Substitutions in a minibinder against a Pseudomonadota cupin

The binder covers a stretch of the target, a cupin from Pseudomonadota, that runs from a largely hydrophobic helical patch, along an exposed strand, to a polar region bearing arginines and histidines. The 69-residue starting design meets this surface with three strands and their neighbouring loops.

Target sequence: MADEENHPLIADADQTFVSKEALATTRPLGSQHQHNANAIRFAHDLGLASGLTTLGVKLVRIKKGNQSTEHHRHLNDEEFVYILAGRGFARVGDERFEISAGDFLGYRKSGPAHSLENPFEEDLVYLMAGTRCDTDVCDYPDLGLRQFRINGVRYAAKTEDLAEVQPTLVASLDHATINQEQE

Starting binder sequence: MKIEVEAAPYLKGNYMVLVVIDDKHINSFVVDKDANIVSLDDEYSGHLTPEILKEALEEAKIQIEELRK

Predicted complex (target, then binder):
Amino acid sequence: MADEENHPLIADADQTFVSKEALATTRPLGSQHQHNANAIRFAHDLGLASGLTTLGVKLVRIKKGNQSTEHHRHLNDEEFVYILAGRGFARVGDERFEISAGDFLGYRKSGPAHSLENPFEEDLVYLMAGTRCDTDVCDYPDLGLRQFRINGVRYAAKTEDLAEVQPTLVASLDHATINQEQE
Amino acid sequence: MKIEVEAAPYLKGNYMVLVVIDDKHINSFVVDKDANIVSLDDEYSGHLTPEILKEALEEAKIQIEELRK
Repeated sequence: MADEENHPLIADADQTFVSKEALATTRPLGSQHQHNANAIRFAHDLGLASGLTTLGVKLVRIKKGNQSTEHHRHLNDEEFVYILAGRGFARVGDERFEISAGDFLGYRKSGPAHSLENPFEEDLVYLMAGTRCDTDVCDYPDLGLRQFRINGVRYAAKTEDLAEVQPTLVASLDHATINQEQE
Repeated sequence: MKIEVEAAPYLKGNYMVLVVIDDKHINSFVVDKDANIVSLDDEYSGHLTPEILKEALEEAKIQIEELRK
């Protein structure tokens, strides 16, 4: 019995391996989203632990009454969530539906806004991963806010203050004949 | 303001810092043994003003020294 499961705790070993025992001896770190006081998550940062730089990877717990994040979408970064335990609700665009262990959510770039919530007693536990593009745009549609990330620096503007800049379309012009008399 | 510091073995000798203001605002980040910031998620740390962050890092350094005894 004692010799069937034995792998070392990672202290000064290769960072590739993050053991379940090392995770079990460290509580997940709680944090609150700056745009949503109800978006409180508890996470182990697996990407940081293993030295990943282009992927963010977290093992996340959402407790009863909390949301995962402010409802948002990314224009360049892609994300996914795989539900490991518990249940909750996913909000994707205009739809809200129940999710539970075994479900997968793939958040494609420029897709609908998304967020998770847990109204249930059991913790909602999931693995999440996402790209860390140098430049990205994050929309918060419920807040009317567009946030830009450029080389790690974030800028935000209210969407009502933004205007689409149309390209100037110059038709083939015959400069000799364009002027017309007005009435 | 409450500042809690905990060693994080899975983070190879780094420490987790939790800053809770009046039981309402949960802010967290990761520091090394000298209390230099290793990881801070800006979207999940919006209540850390420069003044609060400075105070939290000073307190974290003290707590890390105690944990390392």

At the outset, binder Tyr10 lies in the helical patch, binder Ile26 and Ser28 follow the target strand from Leu29 to Gln32, and binder Asp41 to Tyr44 face the polar region. All structures and outcomes here are computed predictions about the interface, not measurements. Each round is compared with the incumbent, the best design so far.

Round 1. The complex with the binder bearing E4Y is predicted to be about as tight as with the incumbent. Glu4, on the binder's first strand, forms a salt bridge with target Arg27, whereas tyrosine finds no lasting partner. That bridge appears dispensable. The starting design stays.

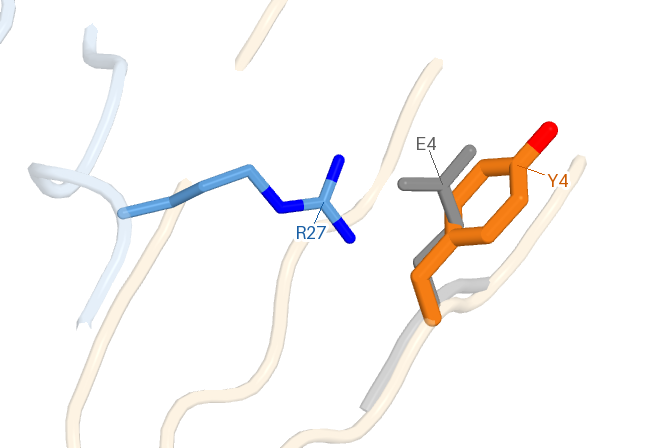
E4Y beside target Arg27, with the old side chain in gray, the new one in orange and target residues in blue. The close-ups each come from a single predicted structure, whose polar contacts are dashed; the discussion ignores those that don't recur across predictions.

Round 2. If S28N and E43Y are applied, predicted binding goes down. On the binder's third strand, Asn28 keeps serine's contacts with target Leu29 and Gly30. In the binder loop, Tyr43 keeps the backbone hydrogen bond with target Gln34 but trades polar links to target Gln147 and Arg154 for contact with His74 and Cys138. Binder Asp42 also loses its salt bridge to target Arg154. Lost charge pairing may contribute, although neither substitution is isolated. Both are dropped.

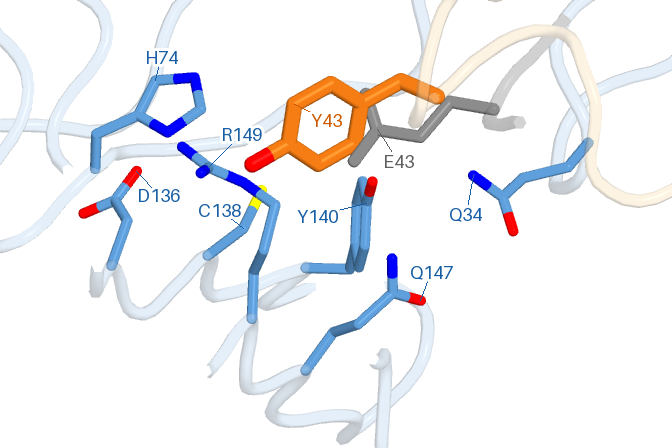
E43Y with target Gln34, His74, Cys138 and Gln147.

Round 3. Flagging Y10I with Y44R: probably looser than the incumbent, as modelled. Binder Tyr10 touches target Val18, Ala22, Leu23, Thr26, His44 and Ala49, and hydrogen-bonds to the Asp45 backbone; isoleucine only grazes target Thr26 and Leu48. Binder Tyr44 nestles against target Ser31, Gln32, His33 and Arg41; arginine instead pairs with target Asp45 and approaches the like charge of target Arg132. The binder sits differently, plausibly because both aromatic anchors are gone. Neither change is kept.

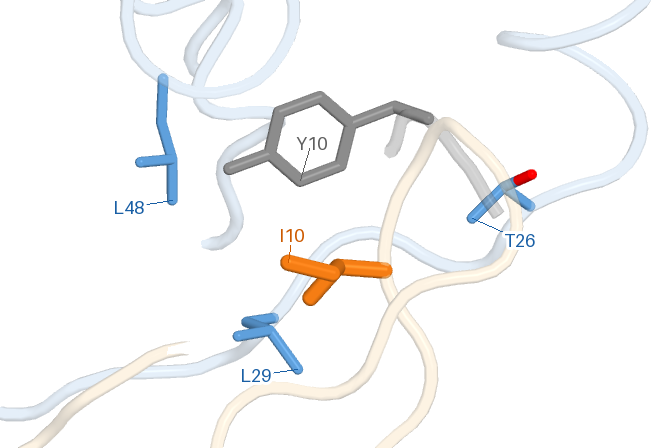
Y10I near target Thr26, Leu29 and Leu48, with the old binder laid onto the new pose.

Round 4. With Y44K, the complex is predicted to be far looser than with the incumbent. Besides its ring contacts, binder Tyr44 hydrogen-bonds to target Arg41, Thr69 and the Ser68 backbone. The lysine variant cannot be placed reliably, so its contacts are unknown. A flexible, charged chain presumably cannot replace a flat ring tipped with a hydroxyl. Tyr44 stays.

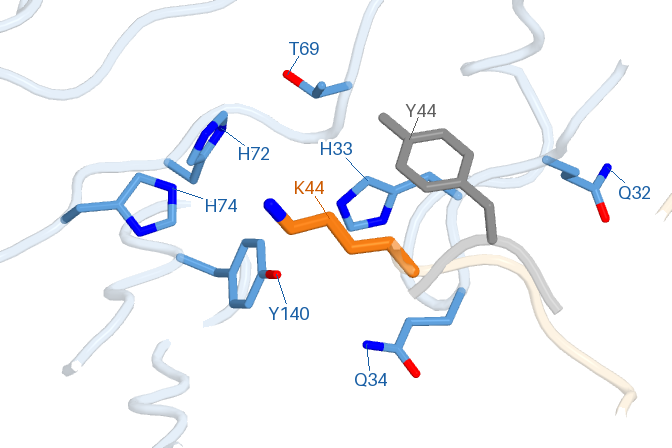
Y44K among target Gln32, His33, Gln34 and Thr69.

Round 5. If Y10R is applied, computed binding falls sharply. No dependable arrangement of the complex emerges. Binder Tyr10 occupies a mostly nonpolar patch, where burying arginine's charge is likely costly. The sparse contacts of isoleucine in round 3 suggest that shape matters too. Tyr10 stays.

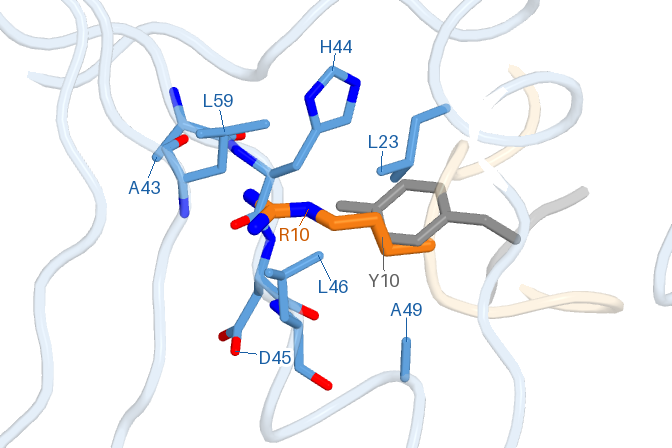
Y10R laid onto the earlier design's pose, near target Leu23, His44, Asp45 and Ala49.

Round 6. Flagging I26L: predicted to be tighter than the incumbent. Binder Leu26, on the third strand, preserves isoleucine's contacts with target Gly30 and Ser31 and its backbone pairing with Gln32, and also reaches target Phe42. Binder Ser28 gains a hydrogen bond to target Ser31. Moving the side-chain branch outward seems to improve the hydrophobic fit without disturbing strand pairing. I26L is carried forward.

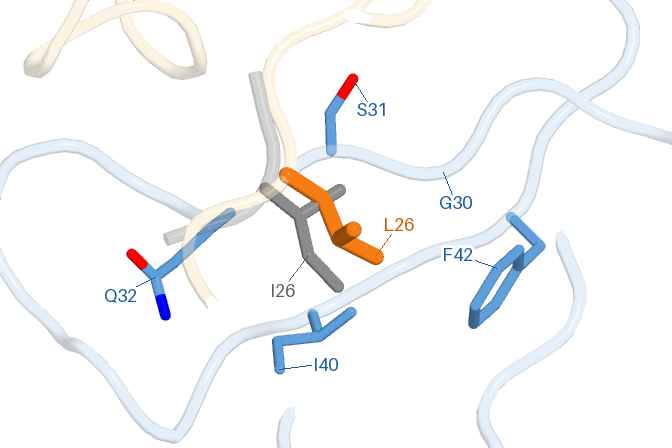
I26L with target Gly30, Ser31, Gln32 and Phe42.

Round 7. The modelled complex bearing M16A is likely no different in strength from the incumbent's. Met16, on the binder's second strand, touches target Thr26 and Leu29; alanine retains only Leu29. Binder Lys12 gains a hydrogen bond to the backbone of target Gln15. Either this compensates or methionine's reach adds little. Met16 stays.

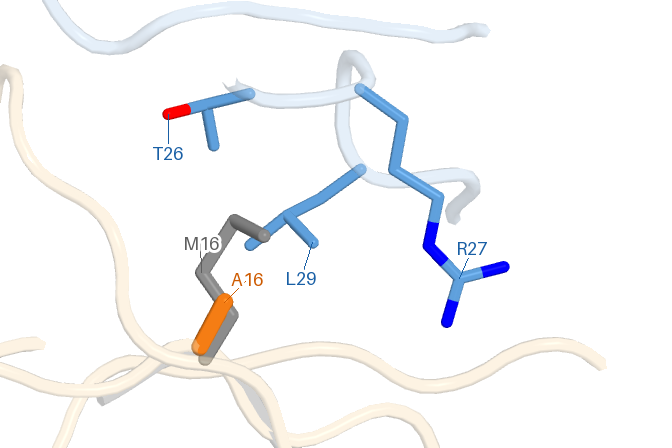
M16A beside target Thr26, Arg27 and Leu29.

Round 8. If L18Q is applied, binding is expected to stay flat. Leu18, also on the binder's second strand, only brushes target Arg27 and Gly30. Glutamine hydrogen-bonds to that arginine and to the glycine backbone, and binder Lys12 again reaches target Gln15. The new bonds may only repay the cost of taking polar groups out of water. The incumbent stands.

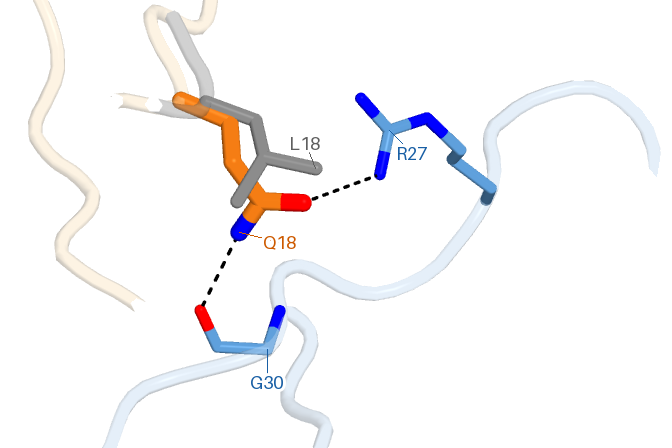
L18Q with target Arg27 and Gly30.

Round 9. Flagging E43N: probably looser than the incumbent, by prediction. Binder Glu43 has a backbone hydrogen bond with target Gln34 and a salt bridge with target Arg154. Asparagine loses both and rests against target His33. The shorter, neutral residue appears to seat the loop less well, and is dropped.

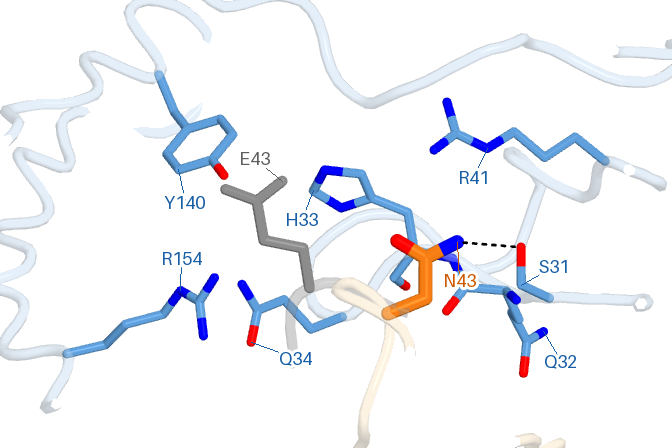
E43N near target His33, Gln34 and Arg154.

Round 10. The complex bearing Y44D is computed to be far looser than the incumbent's. Aspartate hydrogen-bonds to target Ser31 and pairs with target Lys58, but gives up tyrosine's contacts with target Gln32, His33, Arg41 and Ser68. Binder Asp41 switches its salt bridge from target Arg41 to Lys58. With either charge faring badly at binder position 44, the missing ring is the likelier cause. Tyr44 stays.

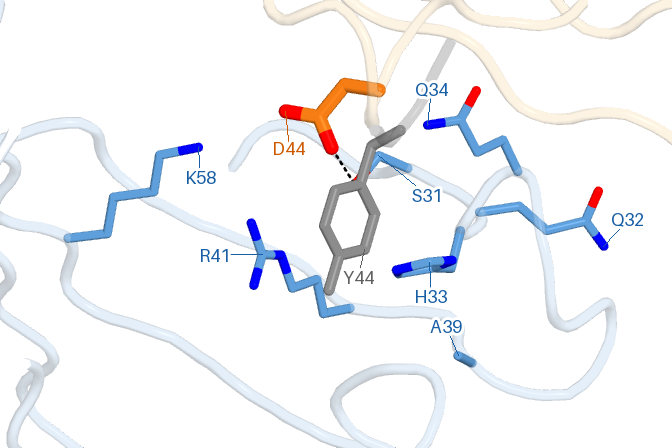
Y44D among target Ser31, His33, Arg41 and Lys58.

Round 11. If E6P is applied, predicted binding drops steeply. Binder Glu6 lies against target Arg27 and forms a salt bridge with it; proline hardly reaches it. Further along, binder Pro9 loses target Thr26, and binder Tyr10 loses target Val18 and Ala22. Proline lacks a backbone amide hydrogen and may distort the first strand, spreading the damage. It is dropped.

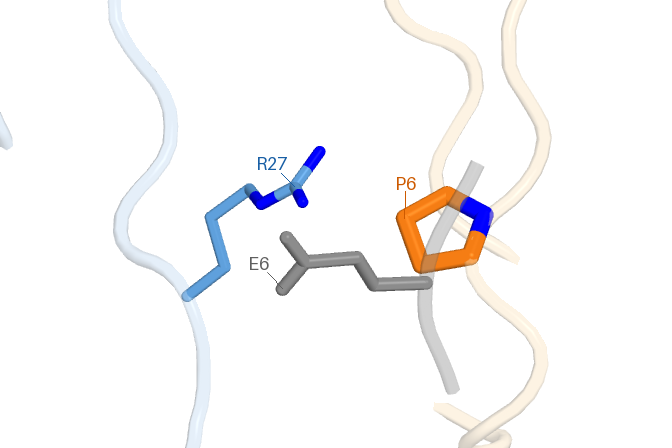
E6P beside target Arg27.

Round 12. Flagging S28H: expected to be much looser than the incumbent. Histidine keeps serine's contact with target Leu29 and hydrogen bond to target Ser31, but loses the bond to the Gly30 backbone. Binder Leu26 also loses contact with target Gly30. The bulky ring may wedge the paired strands apart. Ser28 stays.

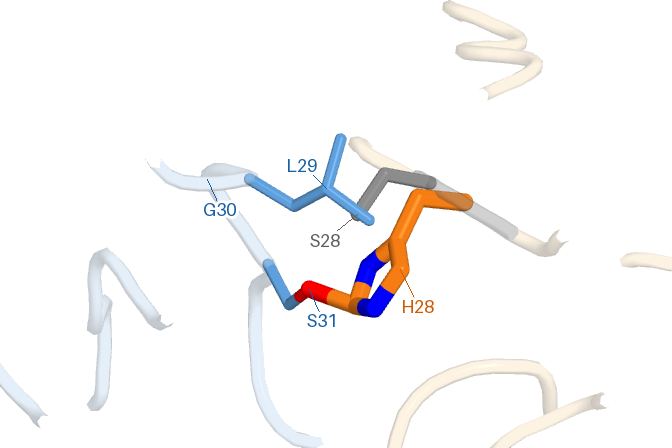
S28H with target Leu29, Gly30 and Ser31.

Round 13. The complex bearing E6D and N27I is predicted to be tighter than the incumbent's. Binder Asp6 keeps the salt bridge to target Arg27 without glutamate's close packing. Binder Ile27, like the asparagine before it, only skims the target strand. Elsewhere, binder Leu11 gains target Ala22 and Leu23, binder Tyr10 exchanges target Val18 for Leu29, and binder Glu4 and Pro9 lose their contacts. This resettling on the hydrophobic patch may explain the gain, but neither substitution can be credited alone. Both are carried forward.

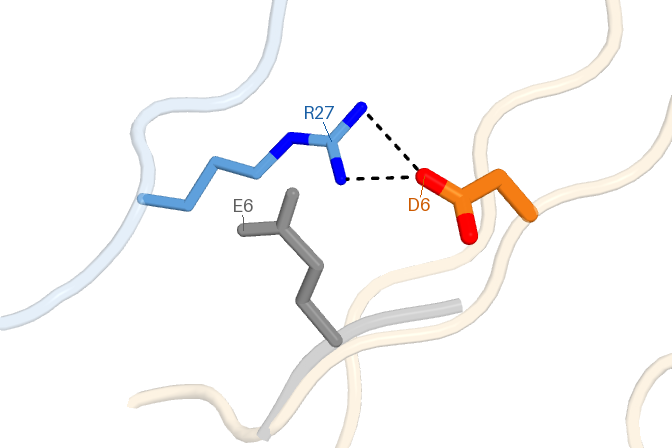
E6D beside target Arg27, with the old binder laid onto the new pose.

Round 14. If L18Q is applied to this incumbent, predicted binding goes up. Binder Gln18 replaces leucine's glancing contacts with a hydrogen bond to target Arg27. That bond also forms in round 8 without benefit, so it does not by itself explain the difference. Perhaps the arginine is more available now that binder Glu4 no longer engages it. L18Q is carried forward.

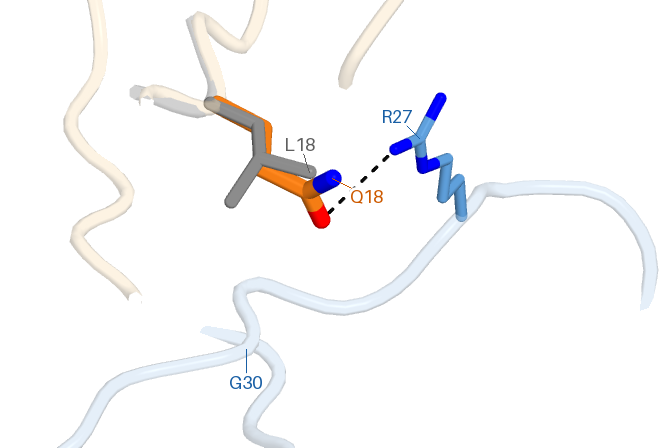
L18Q beside target Arg27 and Gly30.

Round 15. Flagging S39M with E43R: far looser than the incumbent, as computed. In the incumbent's loop, Ser39 touches target Leu48 and Glu43 pairs its backbone with target Gln34. The variant has no trustworthy placement. Repulsion near target Arg154 and crowding by methionine are both plausible, but cannot be separated. Both substitutions are dropped.

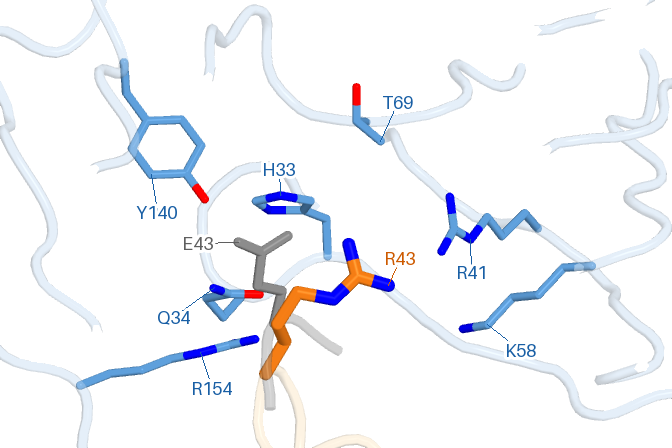
E43R with target Gln34, Arg41, Lys58 and Arg154.

Round 16. The complex bearing I27L and E43M is modelled as looser than the incumbent's. Binder Leu27 remains marginal to target Gly30 and Ser31. Binder Met43 keeps the backbone bond with target Gln34 and leans on target Arg154. Binder Gly46 loses its bond to target Gln34, while binder Asp41 gains a salt bridge to target Lys58. The cost could lie in the lost negative charge or in leucine's weaker preference for strands. Neither is kept.

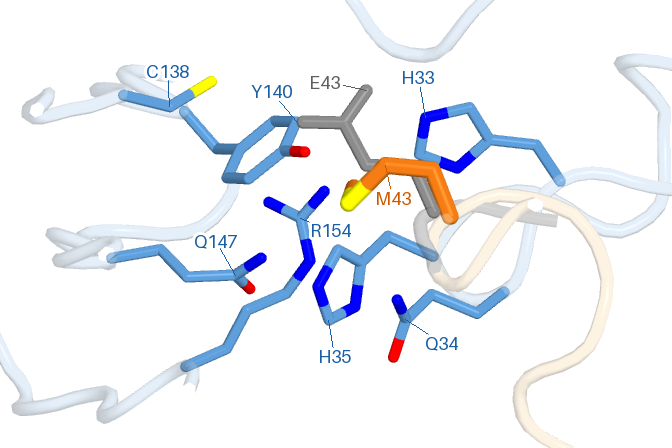
E43M near target Gln34, Gln147 and Arg154.

The best design carries E6D, L18Q, I26L and N27I. It is predicted to bind far better than the starting design, with a confidently modelled interface.

Final binder sequence: MKIEVDAAPYLKGNYMVQVVIDDKHLISFVVDKDANIVSLDDEYSGHLTPEILKEALEEAKIQIEELRK

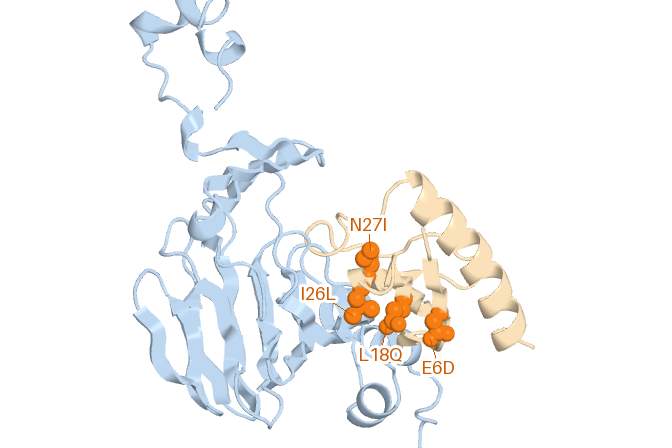
The final complex, with the target in pale blue, the binder in pale orange and side chains that differ from the start as orange spheres.

The predictions favor tyrosines at binder positions 10 and 44 as anchors. In the final model, binder Leu11 fills the helical patch, with Tyr10 beside it against target Thr26 and Leu29, while binder Tyr44 combines ring contact and hydrogen bonding around target His33 and Arg41. Between the anchors, they favor close backbone pairing with target Gly30 and Gln32, supported by leucine at binder position 26 and a small serine at 28.

Target Arg27 is best served by an acid at binder position 6 and, once Asp6 and Ile27 are in place together, glutamine at 18. Glutamate remains preferred at binder position 43, although the final model shows only its backbone bond. Binder positions 4 and 16 tolerate the substitutions tried. The predictions argue against charged replacements for either tyrosine, proline at binder position 6, bulk at 28, and removing the acid at 43.